The target is a regulatory protein, possibly just one domain of it, with the sequence: MVNTSKLEGRIRECGYTMAFVATQLGISRQAFRLKRSGKRQFTGYEIKVLSDLLHIDSIEEMKDFFLN

The starting binder is a nanobody, numbered sequentially along its chain: QVKLQQSGGGLVQPGGSLRLSCAASESISSFNVMGWYRQAPGNQRELVATILSSGITNYADSVKGRFTISRDNAKNTVYLQMNNLEPGDTAVYYCNLNRRISKGGAAQYWGQGTQVTVSS

Folding the sequences together gives this model.
Amino acid sequence: MVNTSKLEGRIRECGYTMAFVATQLGISRQAFRLKRSGKRQFTGYEIKVLSDLLHIDSIEEMKDFFLN
Amino acid sequence: QVKLQQSGGGLVQPGGSLRLSCAASESISSFNVMGWYRQAPGNQRELVATILSSGITNYADSVKGRFTISRDNAKNTVYLQMNNLEPGDTAVYYCNLNRRISKGGAAQYWGQGTQVTVSS
Repeated sequence: MVNTSKLEGRIRECGYTMAFVATQLGISRQAFRLKRSGKRQFTGYEIKVLSDLLHIDSIEEMKDFFLN
Repeated sequence: QVKLQQSGGGLVQPGGSLRLSCAASESISSFNVMGWYRQAPGNQRELVATILSSGITNYADSVKGRFTISRDNAKNTVYLQMNNLEPGDTAVYYCNLNRRISKGGAAQYWGQGTQVTVSS
């Protein structure tokens, strides 16, 4: 289960817009909205891209964002 | 504070090539996102290309197939190879490096800008 509040907060903390992140994932802004809200799952590739963008570099952090 | 020194711009004819460089004052292996942006007079700054620490790249549609972002960790330098240049590519180009700081949040660093002019 995606922690929507934590994910959105980290994006803003890094100085990115949701549009910029969607571009990096190669998906539409609408698709990204569905995924970050938990209504659609991120692929493993998308999680890797997000981890790079958002500086998520430990298993504990990744669980906090994506497996809650 | 990380300093970014840009070089490689200039005047070129349509169809020509330029290679932009962005040399960092410390290791670029600590940055998670590195990129190039451009701004023409009267326009907003726009993203051109990014490269992630993993090597994954992304390009604006207007430059796909003509521009290539790359990096050389040994030289602490990020590059933008620009081929088949068009008058619409005329702009000031800025490099940007982003990394997470240990207290949470992120630090962004910008180069000073380099002018690229494509005209006949």

All structures and effects described here come from computation, and none has been measured by experiment.

The first mutant, Gly105Arg in the binder's CDR3, is predicted to be tolerated, with no real change in binding. Gly105 uses its backbone to hydrogen bond to target Glu13. One might expect an arginine to pair with that acid, but it only brushes it, and the backbone bond goes. Meanwhile binder Asn98 and Gln108 pick up hydrogen bonds to the backbone of target Cys14 and Gly15, respectively, so the losses and gains may simply cancel. The starting design remains the running best.

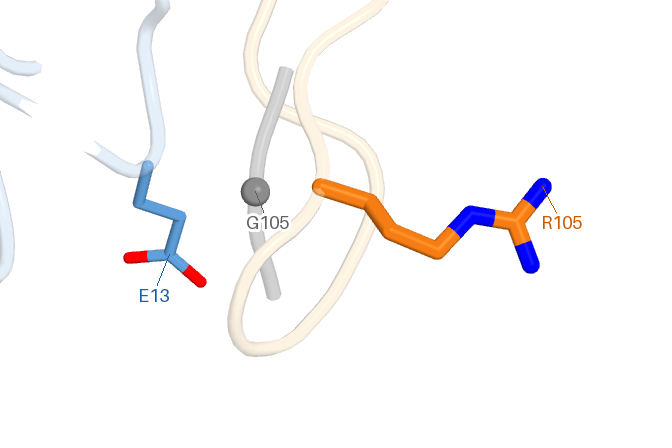
Gly105Arg beside target Glu13, with the old binder laid onto the new pose, the old side chain in gray, the new one in orange and target residues in blue. In every panel, a dashed line is a polar contact in that particular model; the description keeps to bonds found in a majority of the models.

Arg100Tyr, also in CDR3, is predicted to improve binding greatly. The arginine has a mixed environment: it forms a salt bridge with target Glu61, and it lies against His55 and bonds to it through its backbone, but it also presses its positive charge close to target Arg10. Tyrosine gives up the salt bridge and the backbone bond. In exchange it hydrogen bonds to Arg10 and Glu13, and its ring rests against both of them as well as Cys14 and His55. The likely gain is that a repulsion gives way to a neutral ring whose hydroxyl can both donate and accept, which suits a helix displaying opposite charges. Binder Asn32 loses its packing against His55 along the way. This mutant becomes the running best.

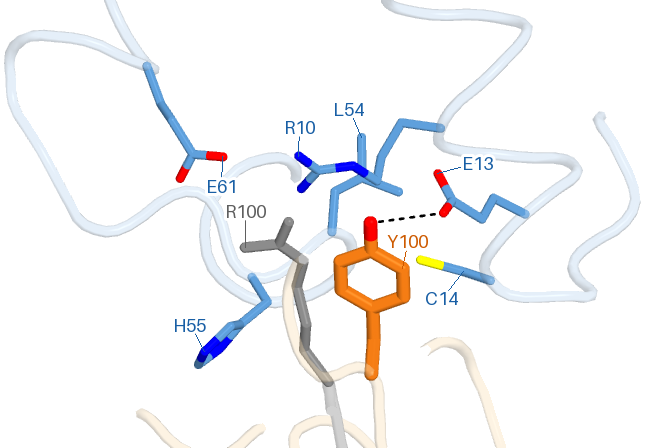
Arg100Tyr among target Arg10, Glu13, Cys14, Leu54, His55 and Glu61.

In CDR2, Leu52Phe is predicted to be severely damaging. The binder's leucine sits against Asp52 and Leu53 on a target helix. Phenylalanine keeps those neighbors and reaches Gln24 and Val49 too, but binder Leu47, in the framework, loses contact with target Phe20. Probably the ring finds room only by shifting the surrounding interface, so touching more of the target is no benefit here. The leucine stays.

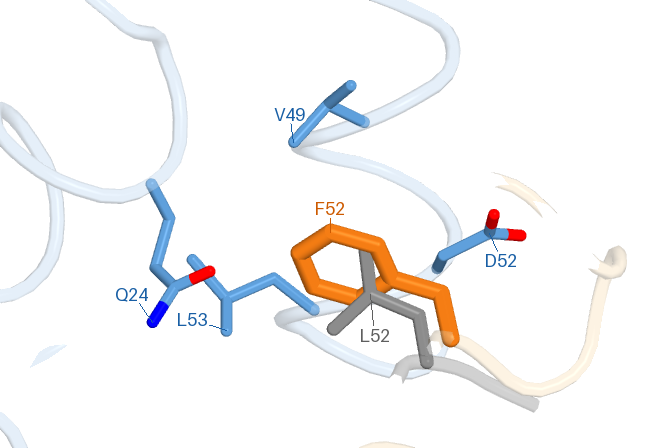
Leu52Phe with target Gln24, Val49, Asp52 and Leu53.

Asn32Phe, in CDR1, is predicted to impair binding badly. In the running best, the asparagine makes only glancing contact with target Tyr16, Asp52, Leu53 and His55, which could pass for a gap waiting to be filled. With phenylalanine, however, the binder cannot be placed reliably on the target, so there are no new contacts to interpret. A large nonpolar ring may be too much for this partly polar site, and it is not kept.

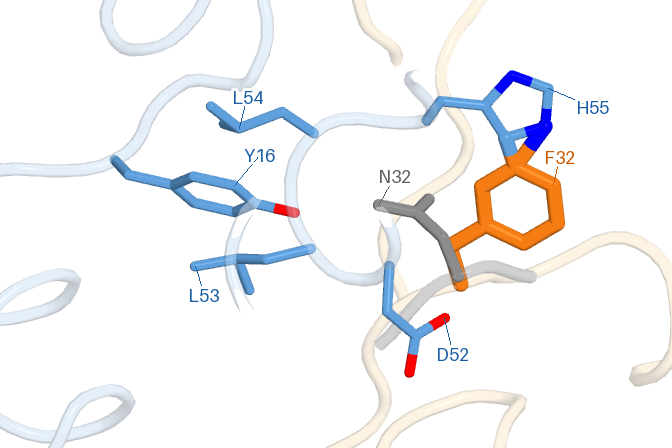
Asn32Phe near target Tyr16, Asp52, Leu53, Leu54 and His55.

A histidine at the same position, Asn32His, is also predicted to be highly damaging. It hydrogen bonds to target His55 and packs against it, which on paper looks better than the light touch of the asparagine. The contacts do not account for the loss, and the running best keeps Asn32.

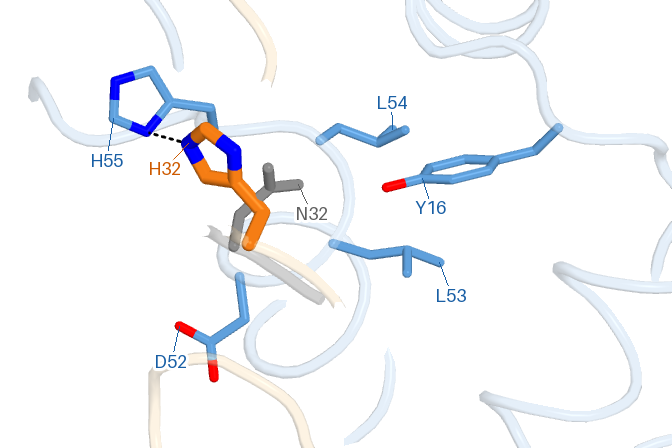
Asn32His with target Tyr16, Asp52, Leu53, Leu54 and His55 around it.

The prediction for Asn32Ser is that it impairs binding, though less severely than either ring. Serine hydrogen bonds to target Tyr16 and lies against His55, while its binder neighbor Val33 trades target Leu53 for Tyr16. The shorter side chain seems to rearrange this part of CDR1 without profit, but no single contact clearly explains the cost. The substitution is dropped.

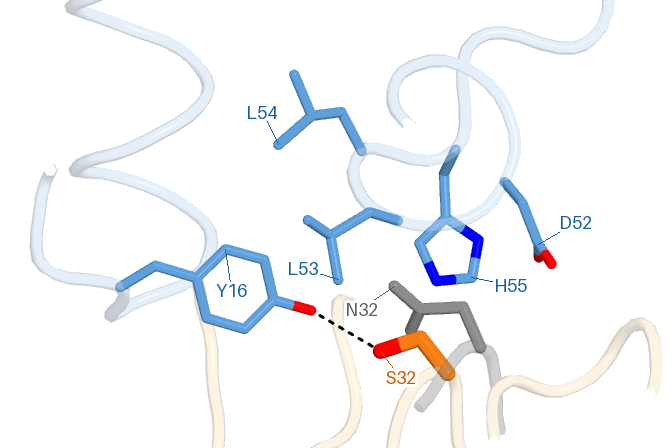
Asn32Ser alongside target Tyr16, Asp52, Leu53, Leu54 and His55.

Back in CDR3, Tyr100Pro is predicted to be damaging. Of everything the tyrosine touches, proline retains only target His55. It has neither a hydroxyl for Arg10 and Glu13 nor the reach to cover Cys14. Other parts of the loop find partners, with the backbone of binder Gly104 bonding to Arg10 and binder Gln108 bonding to the backbone of Cys14, but these apparently do not make up for the tyrosine, which is retained.

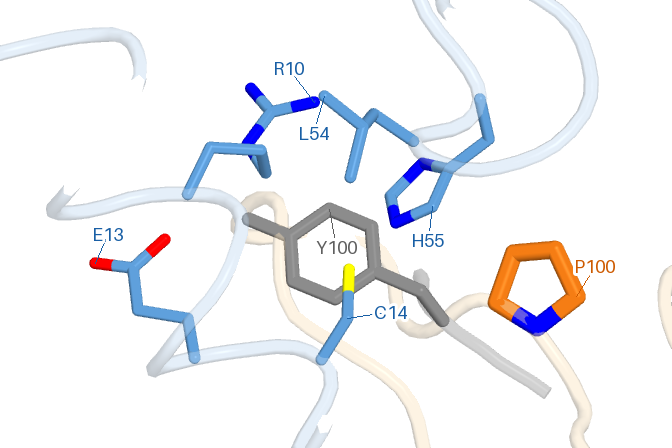
Tyr100Pro facing target Arg10, Glu13, Cys14, Leu54 and His55.

Thr50Val, in CDR2, is predicted to do heavy damage to binding. The threonine nestles against target Phe20 and Gln24 and hydrogen bonds to the glutamine. Valine is almost the same shape, with a methyl in place of the hydroxyl, yet the model no longer arrives at a dependable complex. Because so little else changes, the hydroxyl is the likely reason: valine could presumably still cover Phe20, but it has nothing to offer the amide of Gln24. Thr50 stays.

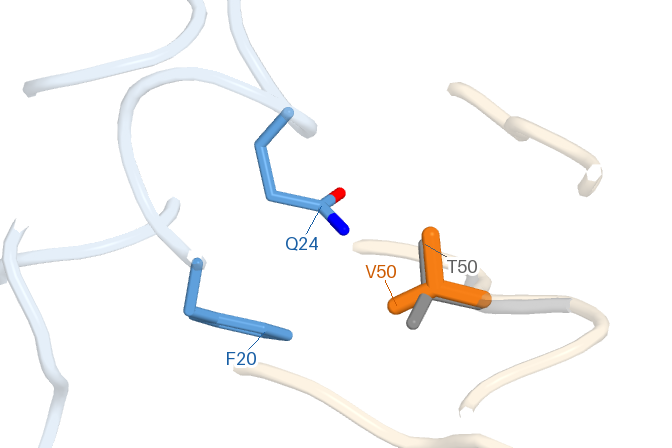
Thr50Val next to target Phe20 and Gln24, with the mutant laid onto the earlier design's pose.

Leu52Ile is predicted to impair binding. Isoleucine still touches target Asp52, but it exchanges Leu53 for Val49, and binder Ile56 comes to rest on target Tyr45. The two isomers have the same volume, so the difference is probably one of shape. Leucine branches farther from the backbone, which may be what lets it sit comfortably against the target's Leu53. The running best is unchanged.

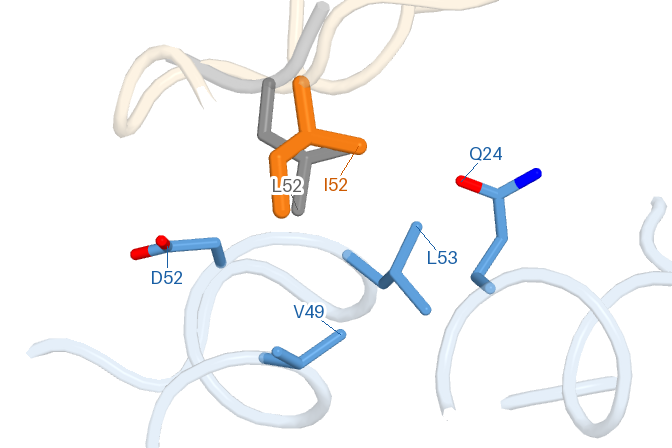
Leu52Ile with target Gln24, Val49, Asp52 and Leu53.

The CDR3 substitution Ala106His is predicted to be advantageous. Alanine touches only target Cys14. Histidine extends that contact onto Gly15, where the helix gives way to a loop, and hydrogen bonds to the backbone of Glu13, while the two main chains also bond at this point. The end of a helix exposes carbonyl groups, and a glycine leaves room for a ring to approach, so a flat hydrogen-bond donor plausibly suits the spot. Elsewhere, binder Asn98 gains a bond to the backbone of Cys14, and binder Val33 moves from target Leu53 to Tyr16. The running best now carries Arg100Tyr/Ala106His.

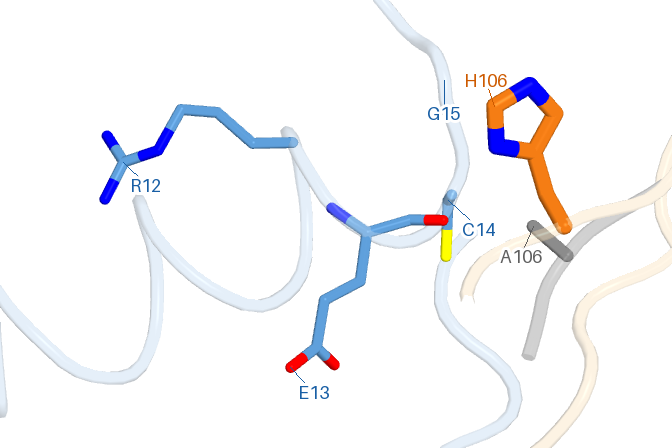
Ala106His beside target Arg12, Glu13, Cys14 and Gly15.

Ser53Gln, in CDR2, is predicted to be neutral. The serine only skims target Asp52, and the longer glutamine skims both Asp52 and His55 without taking hold of either. This looks like a position on the rim of the interface, where extra length buys nothing, and the serine is left in place.

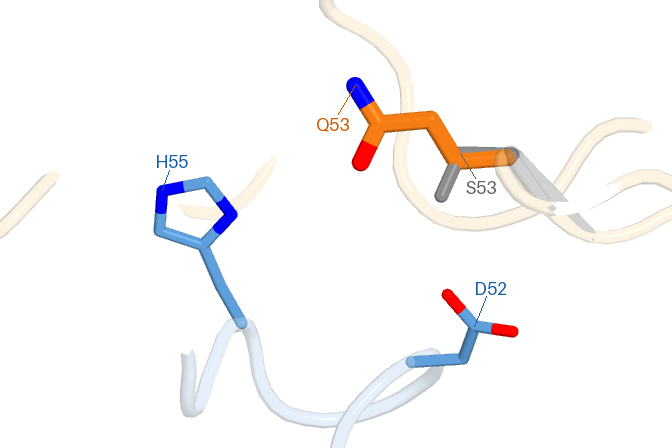
Ser53Gln near target Asp52 and His55.

Asn32Ser, now made in the design containing His106, is again predicted to be damaging. The comparison is easier to read this time, because in this running best the asparagine hydrogen bonds to the backbone of target Asp52 and to His55. Serine bonds to Tyr16 instead and merely leans on His55, and binder Thr50 loses its packing against target Gln24. Serine is probably too short to link Asp52 and His55 as the amide does. Asn32 is kept.

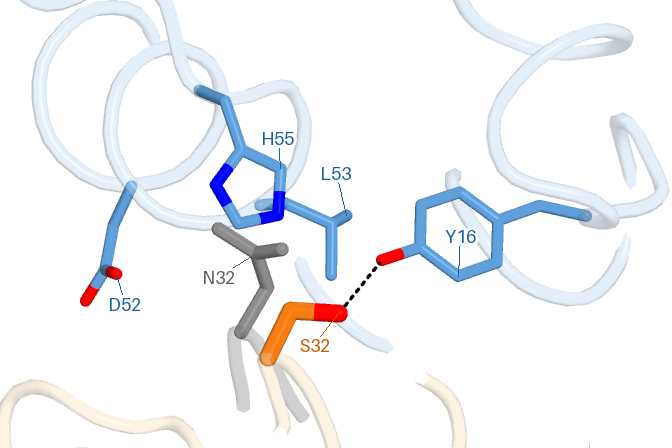
Asn32Ser in the His106 design, with target Tyr16, Asp52, Leu53 and His55.

Binding is predicted to be impaired by Tyr100Phe, which removes just the hydroxyl from this CDR3 residue. The ring still fits against target Arg10, Glu13, Cys14 and His55, but the hydrogen bonds to Arg10 and Glu13 disappear. This is good evidence that the tyrosine offers more than a neutral aromatic surface and that its polar tip contributes in its own right. The running best retains it.

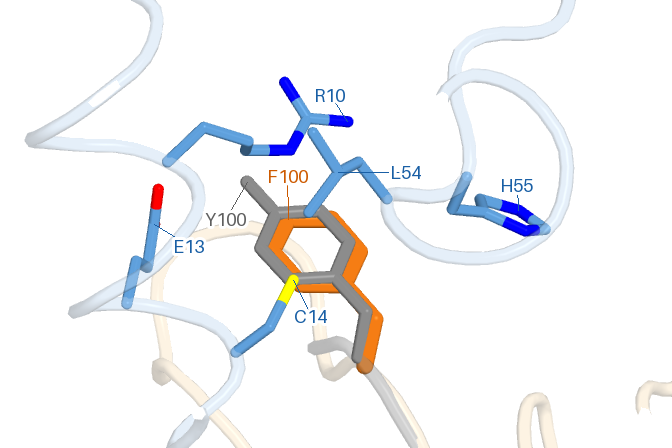
Tyr100Phe among target Arg10, Glu13, Cys14, Leu54 and His55.

For Asn32Arg, the predicted damage is large. Locally the arginine looks attractive: it preserves the bond to the backbone of target Asp52 and adds salt bridges to Asp52 and Asp57, although it now only packs against His55 where the asparagine hydrogen bonds. The cost may lie over in CDR3. There binder Asn98 loses its bond to the backbone of target Cys14, and binder His106 loses its main-chain bond with Glu13 despite gaining some packing against that residue. Accommodating the long side chain seems to disturb the fit more than the salt bridges can repay, and the mutant is set aside.

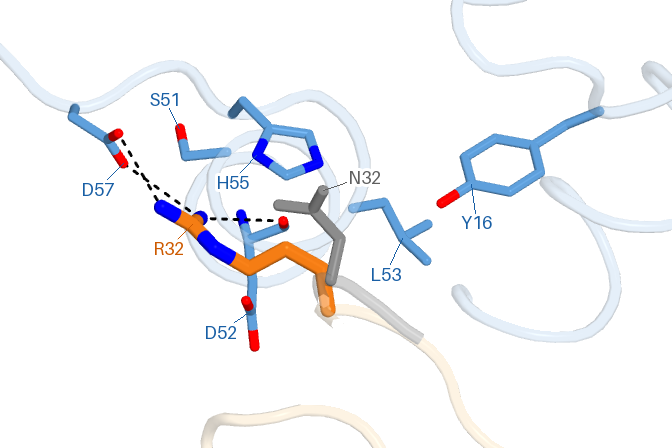
Asn32Arg with target Tyr16, Ser51, Asp52, Leu53, His55 and Asp57.

Leu52Tyr is predicted to impair binding severely. In place of the binder leucine's fit against target Asp52 and Leu53, there is no trustworthy docked arrangement at all. Taken with phenylalanine and isoleucine, this suggests a site that is particular about both bulk and branching, and adding a hydroxyl to the ring is no remedy. Leu52 stays.

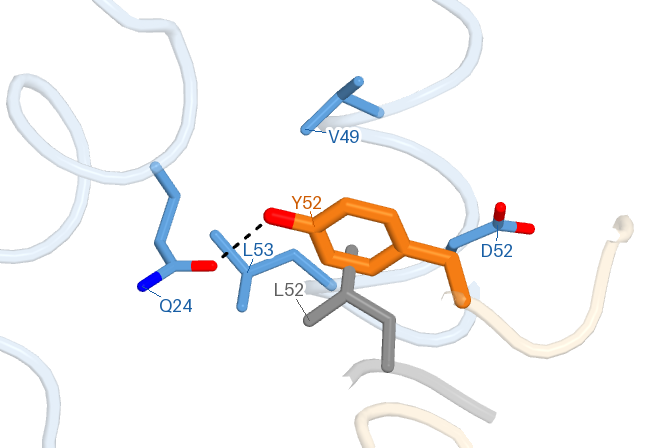
Leu52Tyr near target Gln24, Val49, Asp52 and Leu53.

Tyr100Lys is predicted to be very damaging. The binding mode becomes too uncertain to say what the lysine touches. Chemically, it removes the ring and hydroxyl that engage target Arg10, Glu13, Cys14 and His55, and it brings a positive charge back to the position beside Arg10. That fits the poorer showing of the original arginine and suggests that a cation is unwelcome here, even with Glu13 nearby. The tyrosine is carried forward.

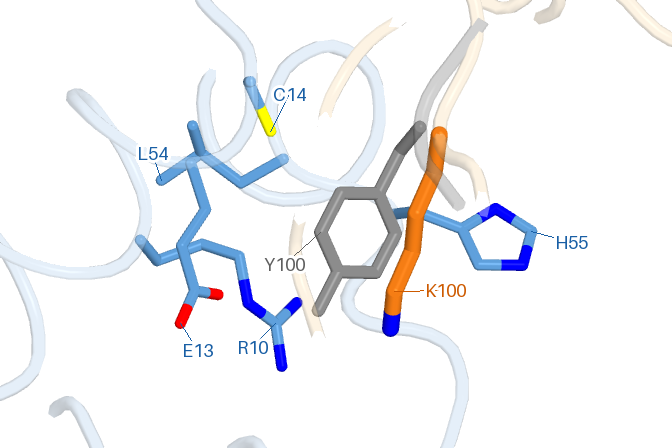
Tyr100Lys by target Arg10, Glu13, Cys14, Leu54 and His55, with the mutant laid onto the earlier design's pose.

Ser102Gly, in CDR3, is predicted to improve binding. Neither the serine nor the glycine makes any consistent contact with the target, so the contacts offer no explanation. Glycine can adopt backbone angles that other residues find costly, and it might ease the loop between binder Tyr100 and His106 into place, but that is conjecture. The substitution joins the running best.

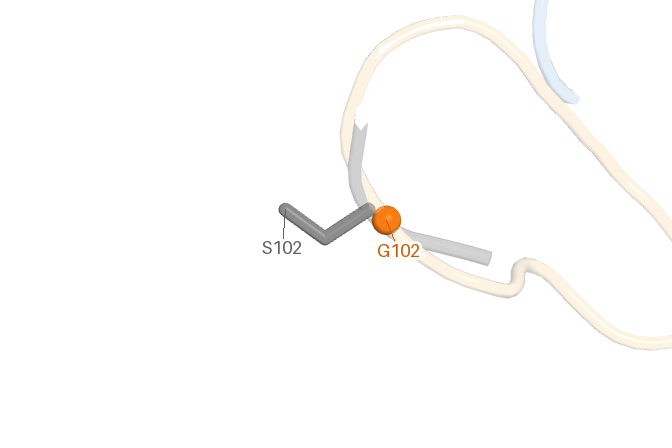
Ser102Gly, with no target residue close enough to be drawn.

Asn32Asp is predicted to be strongly damaging. The asparagine hydrogen bonds to the backbone of target Asp52 and to His55, whereas the aspartate mutant fails to settle convincingly on the target. The two side chains are nearly identical in shape, which points to chemistry. A carboxylate cannot donate a hydrogen bond to a backbone carbonyl, and it would bring negative charge close to the target's Asp52. The asparagine remains.

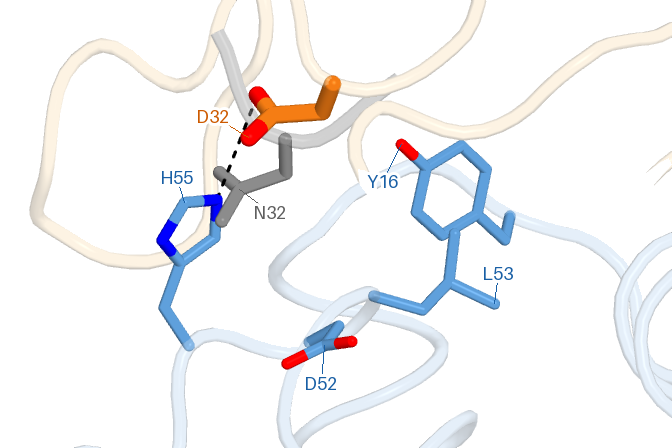
Asn32Asp near target Tyr16, Asp52, Leu53 and His55.

The best design overall is Arg100Tyr/Ser102Gly/Ala106His, which has a confidently modelled interface and is predicted to bind far better than the starting nanobody: QVKLQQSGGGLVQPGGSLRLSCAASESISSFNVMGWYRQAPGNQRELVATILSSGITNYADSVKGRFTISRDNAKNTVYLQMNNLEPGDTAVYYCNLNRYIGKGGHAQYWGQGTQVTVSS

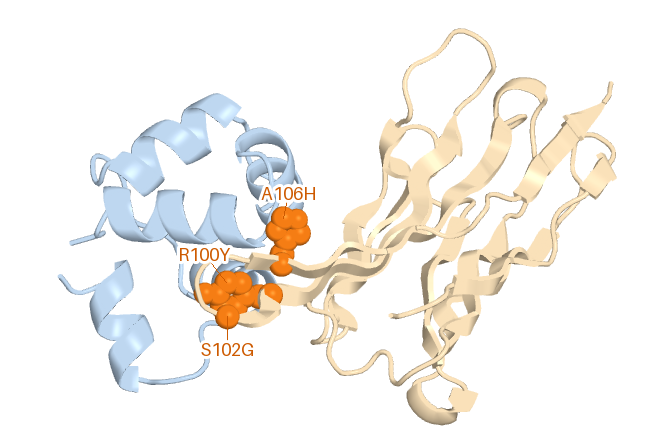
The whole final complex, with the target in pale blue, the binder in pale orange and the side chains that differ from the start as orange spheres.

Against this target, the predictions favor a binder that combines close packing with well-placed, neutral hydrogen-bonding groups. In CDR3, position 100 wants a tyrosine, with its ring against target Cys14 and His55 and its hydroxyl serving Arg10 and Glu13. Position 106 does better with histidine than alanine, covering Cys14 and Gly15 and bonding to the backbone of Glu13, while binder Asn98 holds the backbone of Cys14. Glycine is preferred to serine at 102, for reasons that remain unclear.

In CDR1 and CDR2, the predictions favor what is already there. Position 32 needs the small neutral amide of asparagine to link the backbone of target Asp52 with His55. Position 50 needs a threonine that lies against target Phe20 and bonds to Gln24, and position 52 needs leucine's particular shape against target Asp52 and Leu53. The binder's Val33, Leu47 and Ser54 complete the interface at target Tyr16, Phe20 and Asp52, respectively, although none of them is tested by substitution.

The things to avoid are a positive charge or a missing hydroxyl at binder position 100, a purely nonpolar stand-in for Thr50, aromatic rings or early branching at 52, and larger, shorter or charged replacements at 32. Longer side chains at 53 and 105 bring no predicted benefit. Throughout, an added contact or salt bridge has to be weighed against what it displaces elsewhere in the interface.